The site considered here, on the bacterial glycine cleavage system H protein, poses a problem of charge. Aspartates and glutamates crowd around a few nonpolar side chains and exposed stretches of backbone, and a binder that covers them must make up for the water it displaces. The binder is a nanobody of 121 residues. All structures and effects on binding are computed rather than measured, and they may be mistaken.

Target sequence: MQIPEDLRYAQNHEWLRQTGDTVRLGISDFAQDALGDIVFVDLPEVGTSFSAGDTFGEVESTKSVSDVYCPIDATVSAVNGALDDAPELINADPYGEGWFIELTPGDGATLDGLMDAAAYREYTE

Starting nanobody: EVQLVESGGGTVQPGGSLRLSCEVSGTDIRILKMGWDRQAPGKQRELVATIRRMGRKNYADSVKGRFAISRDKDKNTVYLEMNNLKPEDTAVYYCDVYARSYVTEEYFDSWGQGTQVTVSS

Folding the sequences together gives this model.
Amino acid sequence: MQIPEDLRYAQNHEWLRQTGDTVRLGISDFAQDALGDIVFVDLPEVGTSFSAGDTFGEVESTKSVSDVYCPIDATVSAVNGALDDAPELINADPYGEGWFIELTPGDGATLDGLMDAAAYREYTE
Amino acid sequence: EVQLVESGGGTVQPGGSLRLSCEVSGTDIRILKMGWDRQAPGKQRELVATIRRMGRKNYADSVKGRFAISRDKDKNTVYLEMNNLKPEDTAVYYCDVYARSYVTEEYFDSWGQGTQVTVSS
């Protein structure tokens, strides 16, 4: 199970990568493995705003339908349109091509309350 | 066992407006995406607009800014507001859904019989 050291992780298994003023978000290798083969995703429109803890989308696998959560106050700045035709990218490359959305954090929002890789590894054990 | 019933088609002058409706009924299904395709005589069927369960919308470039898709949250009904209609919008418009059957557990597309839209002077 891959847990990249440069990311932050939420309790619902979202990963966040901050690059400058934007944050890229997807689901972890643990989450995609637990879900099984992903066949559909439903993601928000660019410009939608969320509060920490809000559902921003849905992921459907052959086994289940799961909500995905936005762990910080933020506004969506980009959506990975490739997942409309190739949702299996989430299984194949969860930290790369399988990304979900990009966010602009709201005023004062930070990733400081999220788990680092060591904490997340312990959390999933 | 999905039924789709389109309505609202007709003949209008260039620059006119129409509102298409589609009621979707069926048992033991989960509707993931609803939308509209169209087919003009002698042309391939093309996507016009879609709306996903959570509200994300997509439009063909040829209709952006003129057409608006929406759905009724309380019913499985999808609408297409068509404004500033042009002769090239003349086509049979098909309502479609992408859904999962809870019985067979398979994902499938389904569409209605279509409704004619004619834009002519």
């Amino acid at each position: 199970m891959q847990i990249p050291e440069d990311l932050r992780y939420a309790q619902n298994h979202e990963w966040l990568r901050q690059t400058g003023d934007t944050v890229r978000l997807g689901i972890s290798d643990f989450a995609q493995d637990a879900l099984g083969d992903i066949v559909f995703v439903d993601l928000p429109e660019v410009g939608t705003s969320f509060s920490a803890g809000d559902t921003f989308g849905e992921v459907e696998s052959t086994k289940s339908v799961s909500d995905v959560y936005c762990p910080i106050d933020a506004t969506v700045s980009a959506v990975n349109g490739a997942l409309d035709d190739a949702p299996e990218l989430i299984n194949a490359d969860p930290y790369g091509e399988g990304w979900f959305i990009e966010l602009t954090p709201g005023d004062g929002a930070t990733l400081d309350g999220l788990m680092d890789a060591a904490a997340y590894r312990e959390y999933t054990e | 066992e999905v039924q789709l019933v389109e309505s609202g088609g007709g003949t209008v002058q260039p620059g006119g407006s129409l509102r298409l409706s589609c009621e979707v009924s069926g048992t033991d299904i989960r509707i993931l995406k609803m939308g509209w395709d169209r087919q003009a005589p002698g042309k391939q069927r093309e996507l016009v607009a879609t709306i996903r369960r959570m509200g994300r919308k997509n439009y063909a470039d040829s209709v952006k800014g003129r057409f608006a898709i929406s759905r009724d949250k309380d019913k499985n009904t999808v609408y297409l507001e068509m404004n500033n209609l042009k002769p090239e919008d003349t086509a049979v418009y098909y309502c479609d859904v992408y859904a999962r059957s809870y019985v067979t557990e398979e994902y499938f597309d389904s569409w209605g019989q279509g409704t004619q839209v004619t834009v002519s002077s």

Residues are numbered sequentially along each chain, without an antibody numbering scheme. The starting design serves as the current lead until a mutant displaces it, and all changes are made in the nanobody.

The first mutant combines R30V, R56N and Y98V and is strongly disfavored by the calculation. In the starting design, Arg30 of CDR1 pairs with the target's Glu58 and Glu60, Arg56 of CDR2 pairs with its Asp84, and Tyr98 of CDR3 rests on its Phe40. The replacements are shorter and uncharged, and no reliable pose emerges.

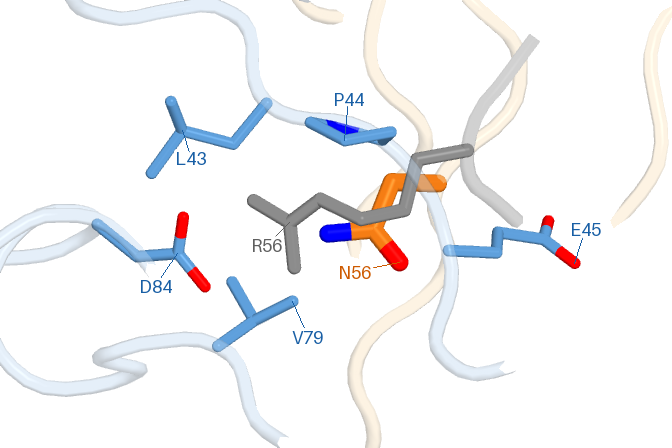
R56N near the target's Glu45 and Asp84, with the old side chain in gray, the new one in orange and target residues in blue. Here and below, any dashes link polar atoms that lie close in one sampled model; the description keeps to bonds found in a majority of the models.

The mutant with M54R, N58K and Y107F is expected to be a much stronger binder. Arg54 keeps the methionine's backbone hydrogen bond to the target's Asp42 and its packing against that strand region, while adding a hydrogen bond to Thr55 and a salt bridge to Glu58. Lys58 pairs with the target's Asp84, which the asparagine only grazed. Phe107 gives up a hydrogen bond to the target's Glu60 but packs against it and Val39. Elsewhere, Lys33 reaches the target's Phe40 and Arg100 bonds to the backbone of its Ser61. Added positive charge plausibly suits this acidic surface, though no change is tested alone. All three are carried forward in what is now the current lead.

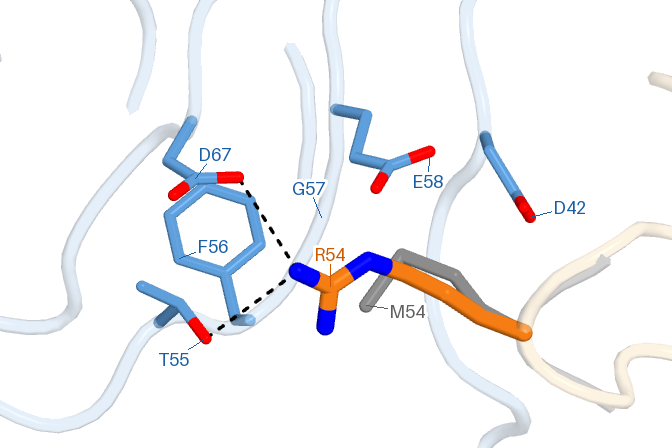
M54R beside the target's Asp42, Thr55 and Glu58.

With L32V, R54Q, R56N and R100K, the next mutant is heavily disfavored. In the current lead, Leu32 touches the target's Phe40, and Arg100 pairs with its Glu60 while bonding to the backbone of its Ser61 and Thr62. These contacts are disturbed just as positions 54 and 56 lose their charges, and the model finds no dependable placement.

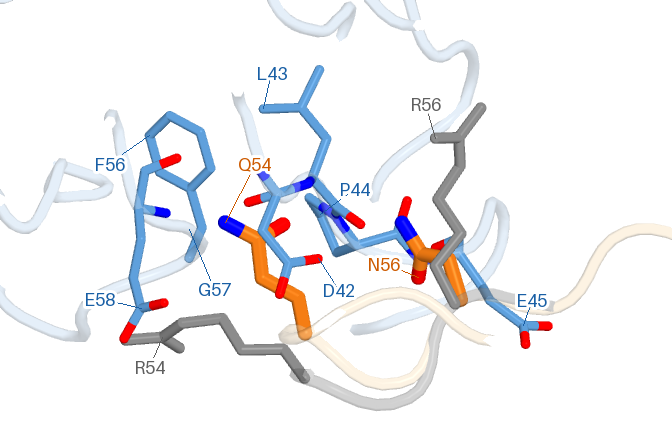
R54Q and R56N laid onto the earlier pose, near the target's Asp42, Glu45 and Glu58.

Combining L32Y, R54N, R56H and F107Y gives a far weaker predicted binder. Neither asparagine nor a mostly neutral histidine is likely to replace the salt bridges to the target's Glu58 and Asp84, although without a credible pose this remains an inference.

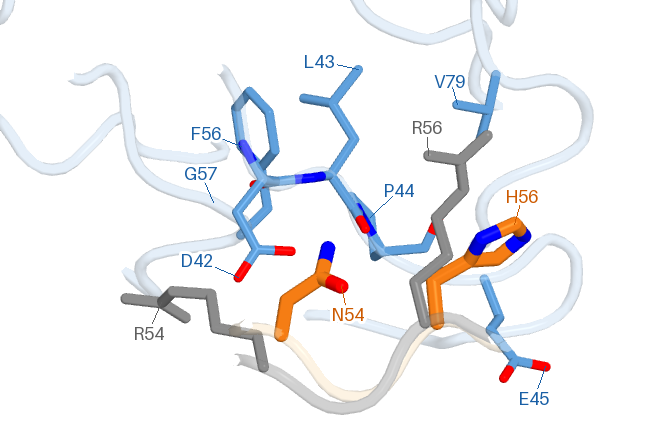
R54N and R56H laid onto the earlier pose, near the target's Asp42 and Glu45.

The calculation also strongly disfavors R30H, R53T, R56N and R100K together. Arg53 of the current lead binds the target's Asp42 through a backbone hydrogen bond and its Glu58 through a salt bridge. The mutant thus withdraws charge from both CDR1 and CDR2, and its pose is unresolved.

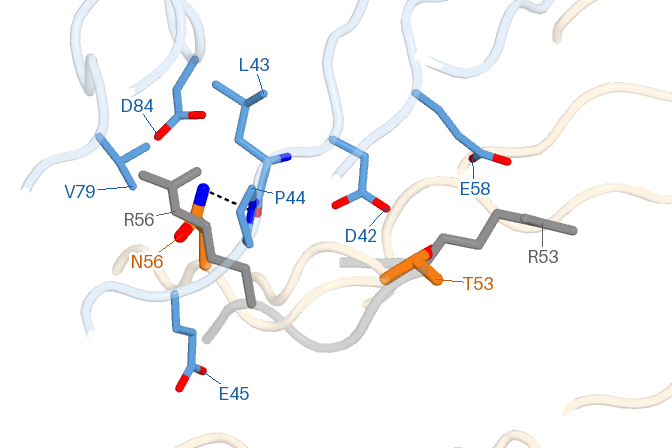
R56N and R53T with the target's Asp42, Glu58 and Asp84.

A mutant bearing R30F, R54Y, R100P and F107V is expected to bind much more weakly. Aromatic rings offer bulk but no charge to the target's Glu58 and Glu60, and proline lacks the hydrogen-bond donors of Arg100. No convincing complex is obtained.

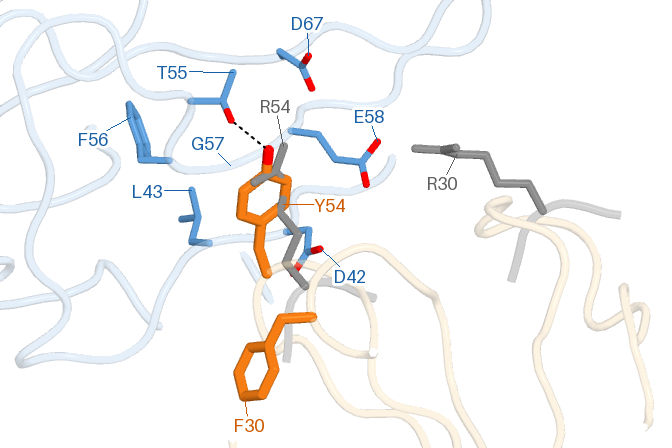
R54Y and R30F with the target's Asp42, Phe56 and Glu58.

The set R30K, L32T, R56K and F107L is disfavored by a wide margin. It preserves net charge yet yields no trustworthy pose. Lysine may lack the reach and broad bonding edge of arginine, or the smaller residues at 32 and 107 may cover the target's Phe40 and Val39 poorly.

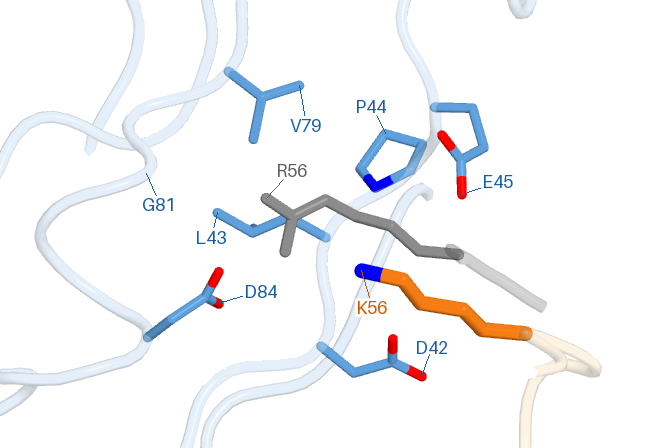
R56K near the target's Pro44, Glu45 and Asp84.

For R30W, R100K and E105D, the expected binding is again far weaker, and the placement is uncertain. Glu105 has no lasting contact with the target, so suspicion falls on the replaced arginines, both of which pair with the target's Glu60.

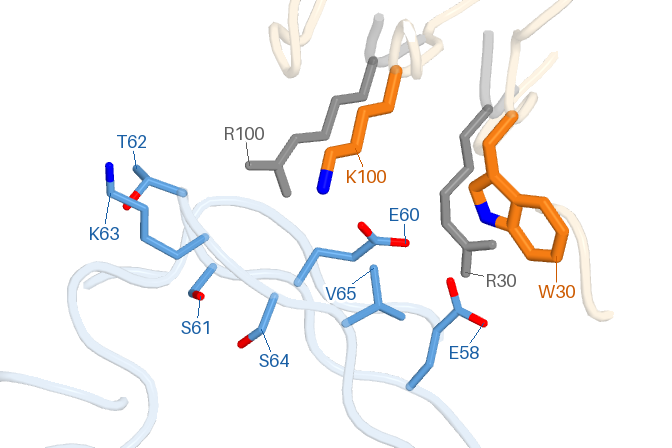
R100K and R30W beside the target's Glu58, Glu60 and Ser61.

Introducing G55I, R100L and F107W produces a strongly disfavored mutant with no settled pose. Leucine cannot make the polar contacts of Arg100. The added bulk at 55, which skims the target's Glu45, and at 107, beside its Val39, may also be hard to accommodate.

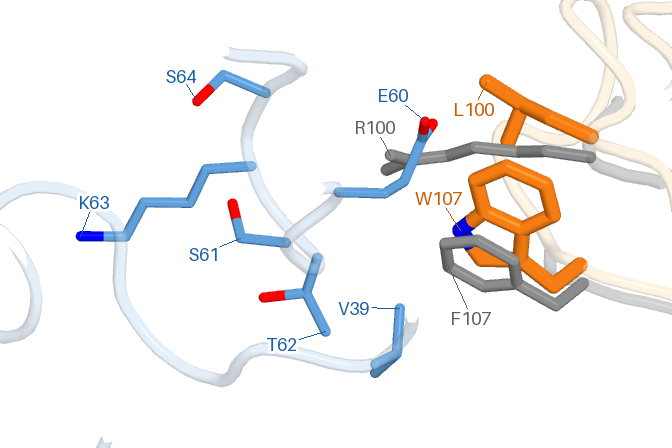
F107W and R100L laid onto the earlier pose, near the target's Val39, Glu60 and Ser61.

The mutant carrying R30Q, R54Y and F107Y is expected to be a far weaker binder. Tyr107 was compatible with a defined pose in the starting design, so the absence of one here more probably reflects the lost charges facing the target's Glu58.

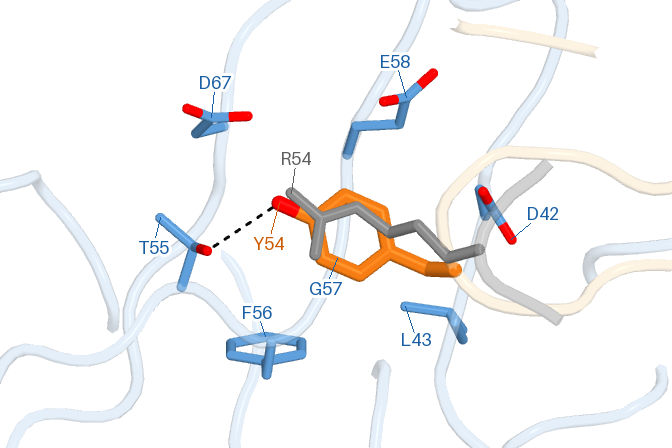
R54Y among the target's Asp42, Thr55 and Glu58.

R30F, R52D, K58V and F107L are together sharply disfavored. Arg52 of the current lead lies against the target's Phe40 and Asp42 and, like Lys58, pairs with its Asp84. An aspartate here would probably be repelled, and the mutant cannot be placed with confidence.

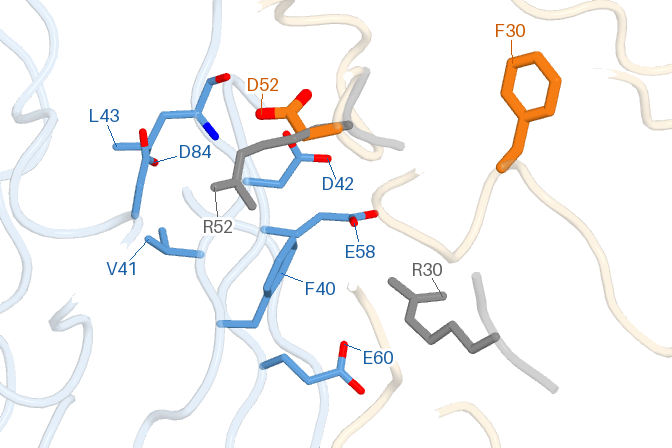
R52D and R30F laid onto the earlier pose, near the target's Phe40, Asp42, Glu60 and Asp84.

With R30H, K33E and Y98L, expected binding drops steeply, but the contacts can still be read. His30 only brushes the glutamates that Arg30 engaged, Glu33 leaves the target's Phe40, and Arg54 stops packing on its Glu58. Leu98 still rests on that phenylalanine, which suggests that the charge changes matter more.

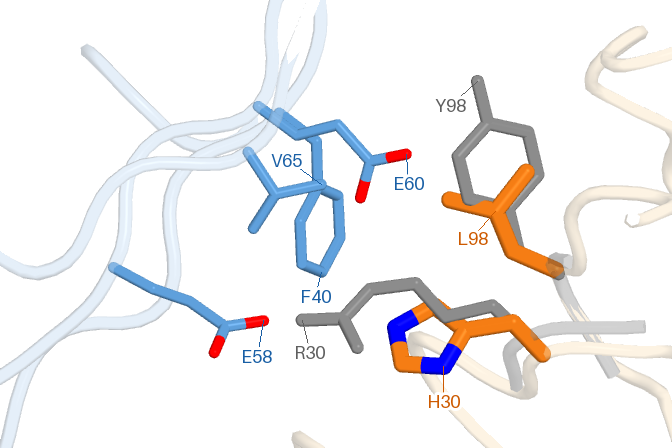
R30H and Y98L with the target's Phe40, Glu58 and Glu60.

The calculation heavily disfavors the mutant with R30L, L32S, R52Y and R56K and gives it no reliable pose. Positions 30 and 52 can no longer form salt bridges, and serine offers the target's Phe40 little nonpolar surface.

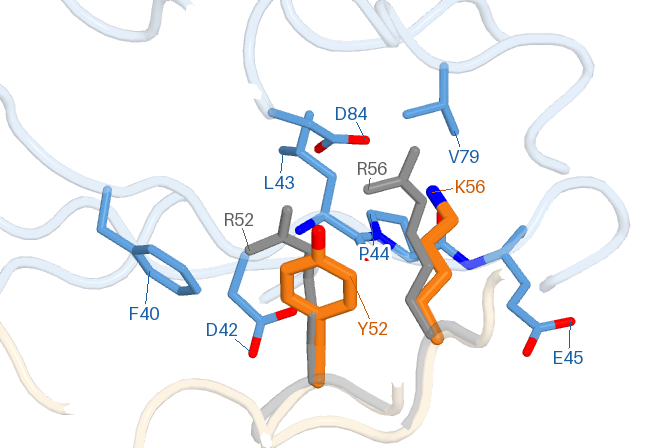
R56K and R52Y laid onto the earlier pose, near the target's Phe40, Asp42 and Asp84.

A much weaker binder is likewise expected from R52W, R56K and R100N. Two of the arginines become neutral, removing partners from the target's Asp84 and Glu60. This may explain why the complex is poorly defined.

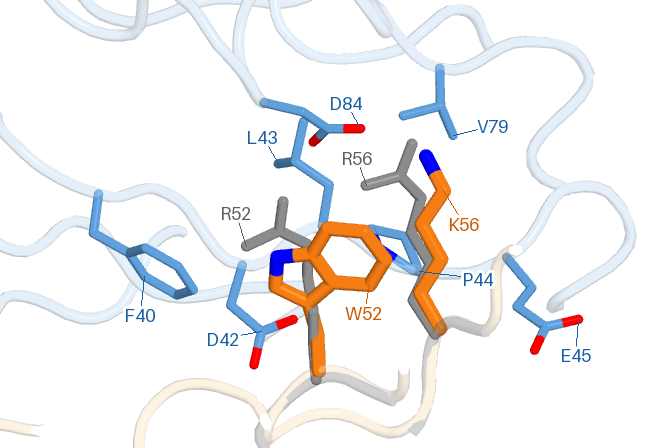
R56K and R52W laid onto the earlier pose, near the target's Phe40, Glu45 and Asp84.

The mutant with R54T, K57T and R100Y is disfavored by the calculation. The nanobody shifts, so that Thr54 bonds to the target's Asp42 and Leu43 but no longer reaches its Glu58. Thr57 loses the lysine's backbone bond to the target's Glu45, and Tyr100 leaves Glu60 for the target's Lys63, Ser64 and Val65. Arg30 trades the target's Glu60 for Asp67, while Leu32 and Lys33 lift off its Phe40. The new contacts apparently do not repay the old.

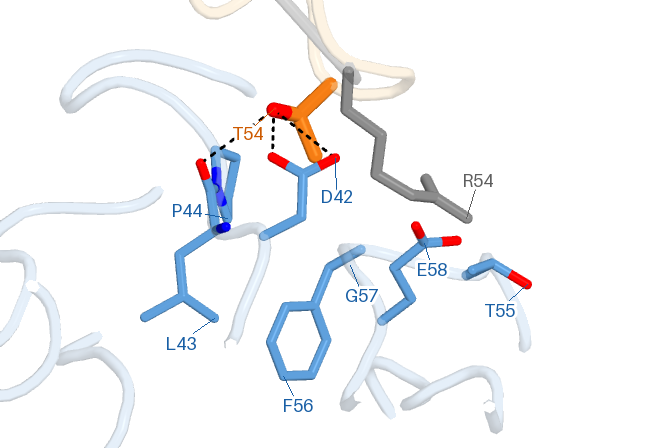
R54T beside the target's Asp42, Leu43 and Glu58.

G55S, K57T and F107I give a much weaker expected binder. Ser55 remains peripheral, and Thr57 keeps the backbone bond to the target's Glu45 while adding another hydrogen bond to it. Ile107 retains the target's Val39 but loses its Glu60, and Arg54 shifts its packing from the target's Glu58 to Phe56. These modest differences do not readily explain so large a loss.

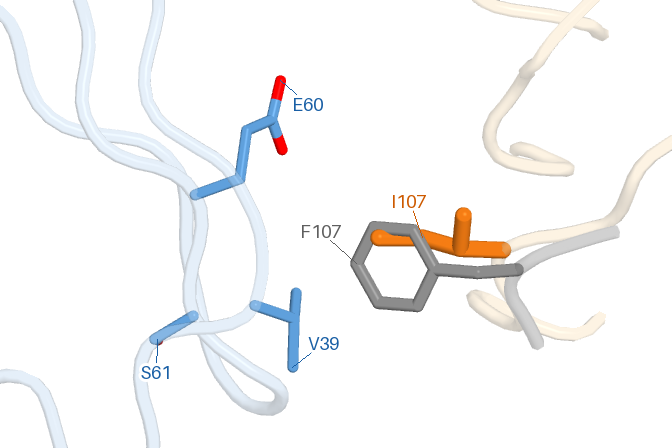
F107I near the target's Val39, Glu60 and Ser61.

The mutant with D28G, R52K, K58R and A99V is favored by the calculation. Lys52 retains the arginine's contacts with the target's Phe40, Asp42 and Asp84 and adds a hydrogen bond to the backbone of Val41. Arg58 pairs with the target's Asp85 instead of Asp84, spreading the positive charge along the helix. Arg100 gains a bond to the backbone of the target's Ser64, while Arg54 loses one to its Thr55. Positions 28 and 99 make no steady contact before or after, though removing Asp28 may ease repulsion. The credit cannot be divided, and all four changes pass into the current lead.

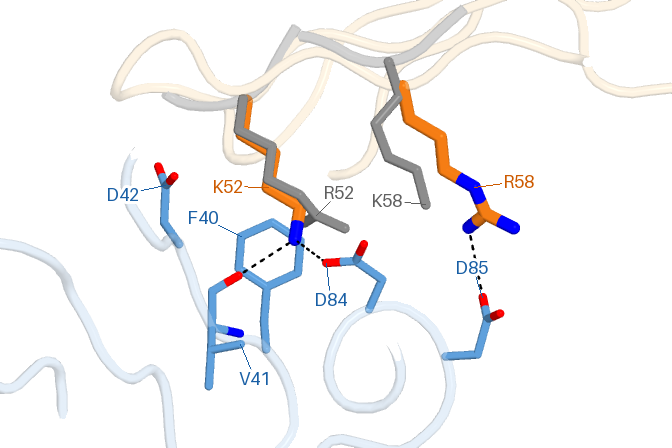
R52K and K58R with the target's Val41, Asp42, Asp84 and Asp85.

The combination of K52R, R54T and R100Y is strongly disfavored. As in the earlier mutant with Thr54 and Tyr100, the pose shifts, Arg30 exchanges the target's Glu60 for Asp67, and Leu32 and Lys33 leave its Phe40. Arg52 now pairs with the target's Glu60 instead of Asp84, and Tyr100 rests on its Ser64 and Val65 without the arginine's hydrogen bonds. The recurrence suggests that Arg54, Arg100 or both help fix the orientation.

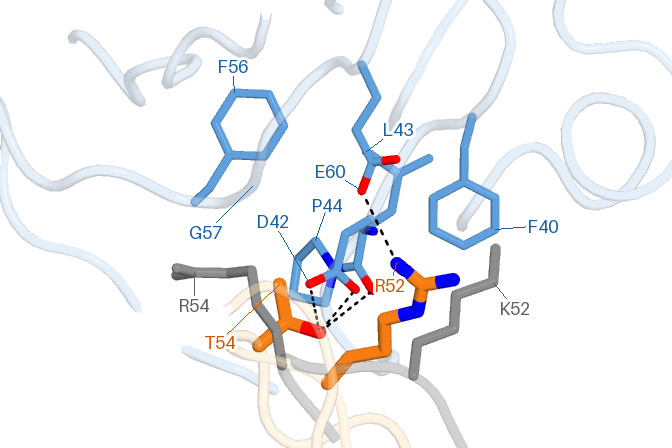
R54T and K52R with the target's Phe40, Asp42, Leu43 and Glu60.

The best design overall therefore carries D28G, R52K, M54R, N58R, A99V and Y107F. Its interface is modelled with confidence, and it is expected to bind far more strongly than the starting nanobody.

Final nanobody: EVQLVESGGGTVQPGGSLRLSCEVSGTGIRILKMGWDRQAPGKQRELVATIKRRGRKRYADSVKGRFAISRDKDKNTVYLEMNNLKPEDTAVYYCDVYVRSYVTEEFFDSWGQGTQVTVSS

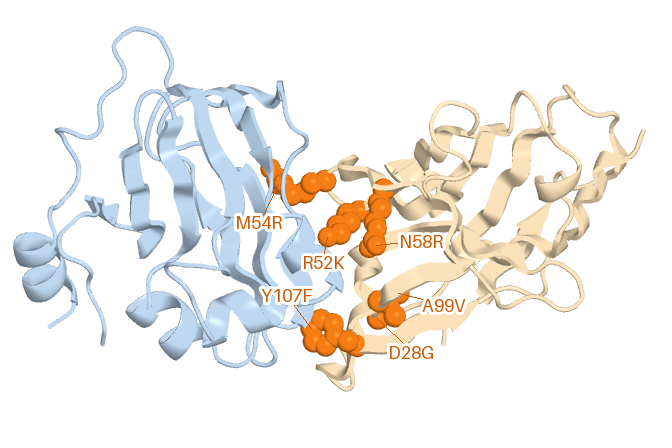
The whole final complex, with the target in pale blue, the nanobody in pale orange and side chains that differ from the start as orange spheres.

For this target, the predictions favor long, positively charged side chains around a small nonpolar patch. Arginines at nanobody positions 30, 53 and 100 serve the target's Glu58 and Glu60, and Arg100 also bonds to the backbone of the adjoining loop. Arg54 lies along the target's Asp42 and Phe56 to Glu58. Lys52, Arg56 and Arg58 meet its Asp84 and Asp85, while Lys57 holds its Glu45 through a backbone bond. Leu32, Lys33 and Tyr98 cover the target's Phe40, and Phe107 covers its Val39 and Glu60. The predictions argue against neutral or acidic replacements for the basic residues, against assuming that lysine and arginine are interchangeable, and against trading Phe107 for an aliphatic residue. Because every mutant combines several changes, these preferences are better supported as a pattern than at any single position.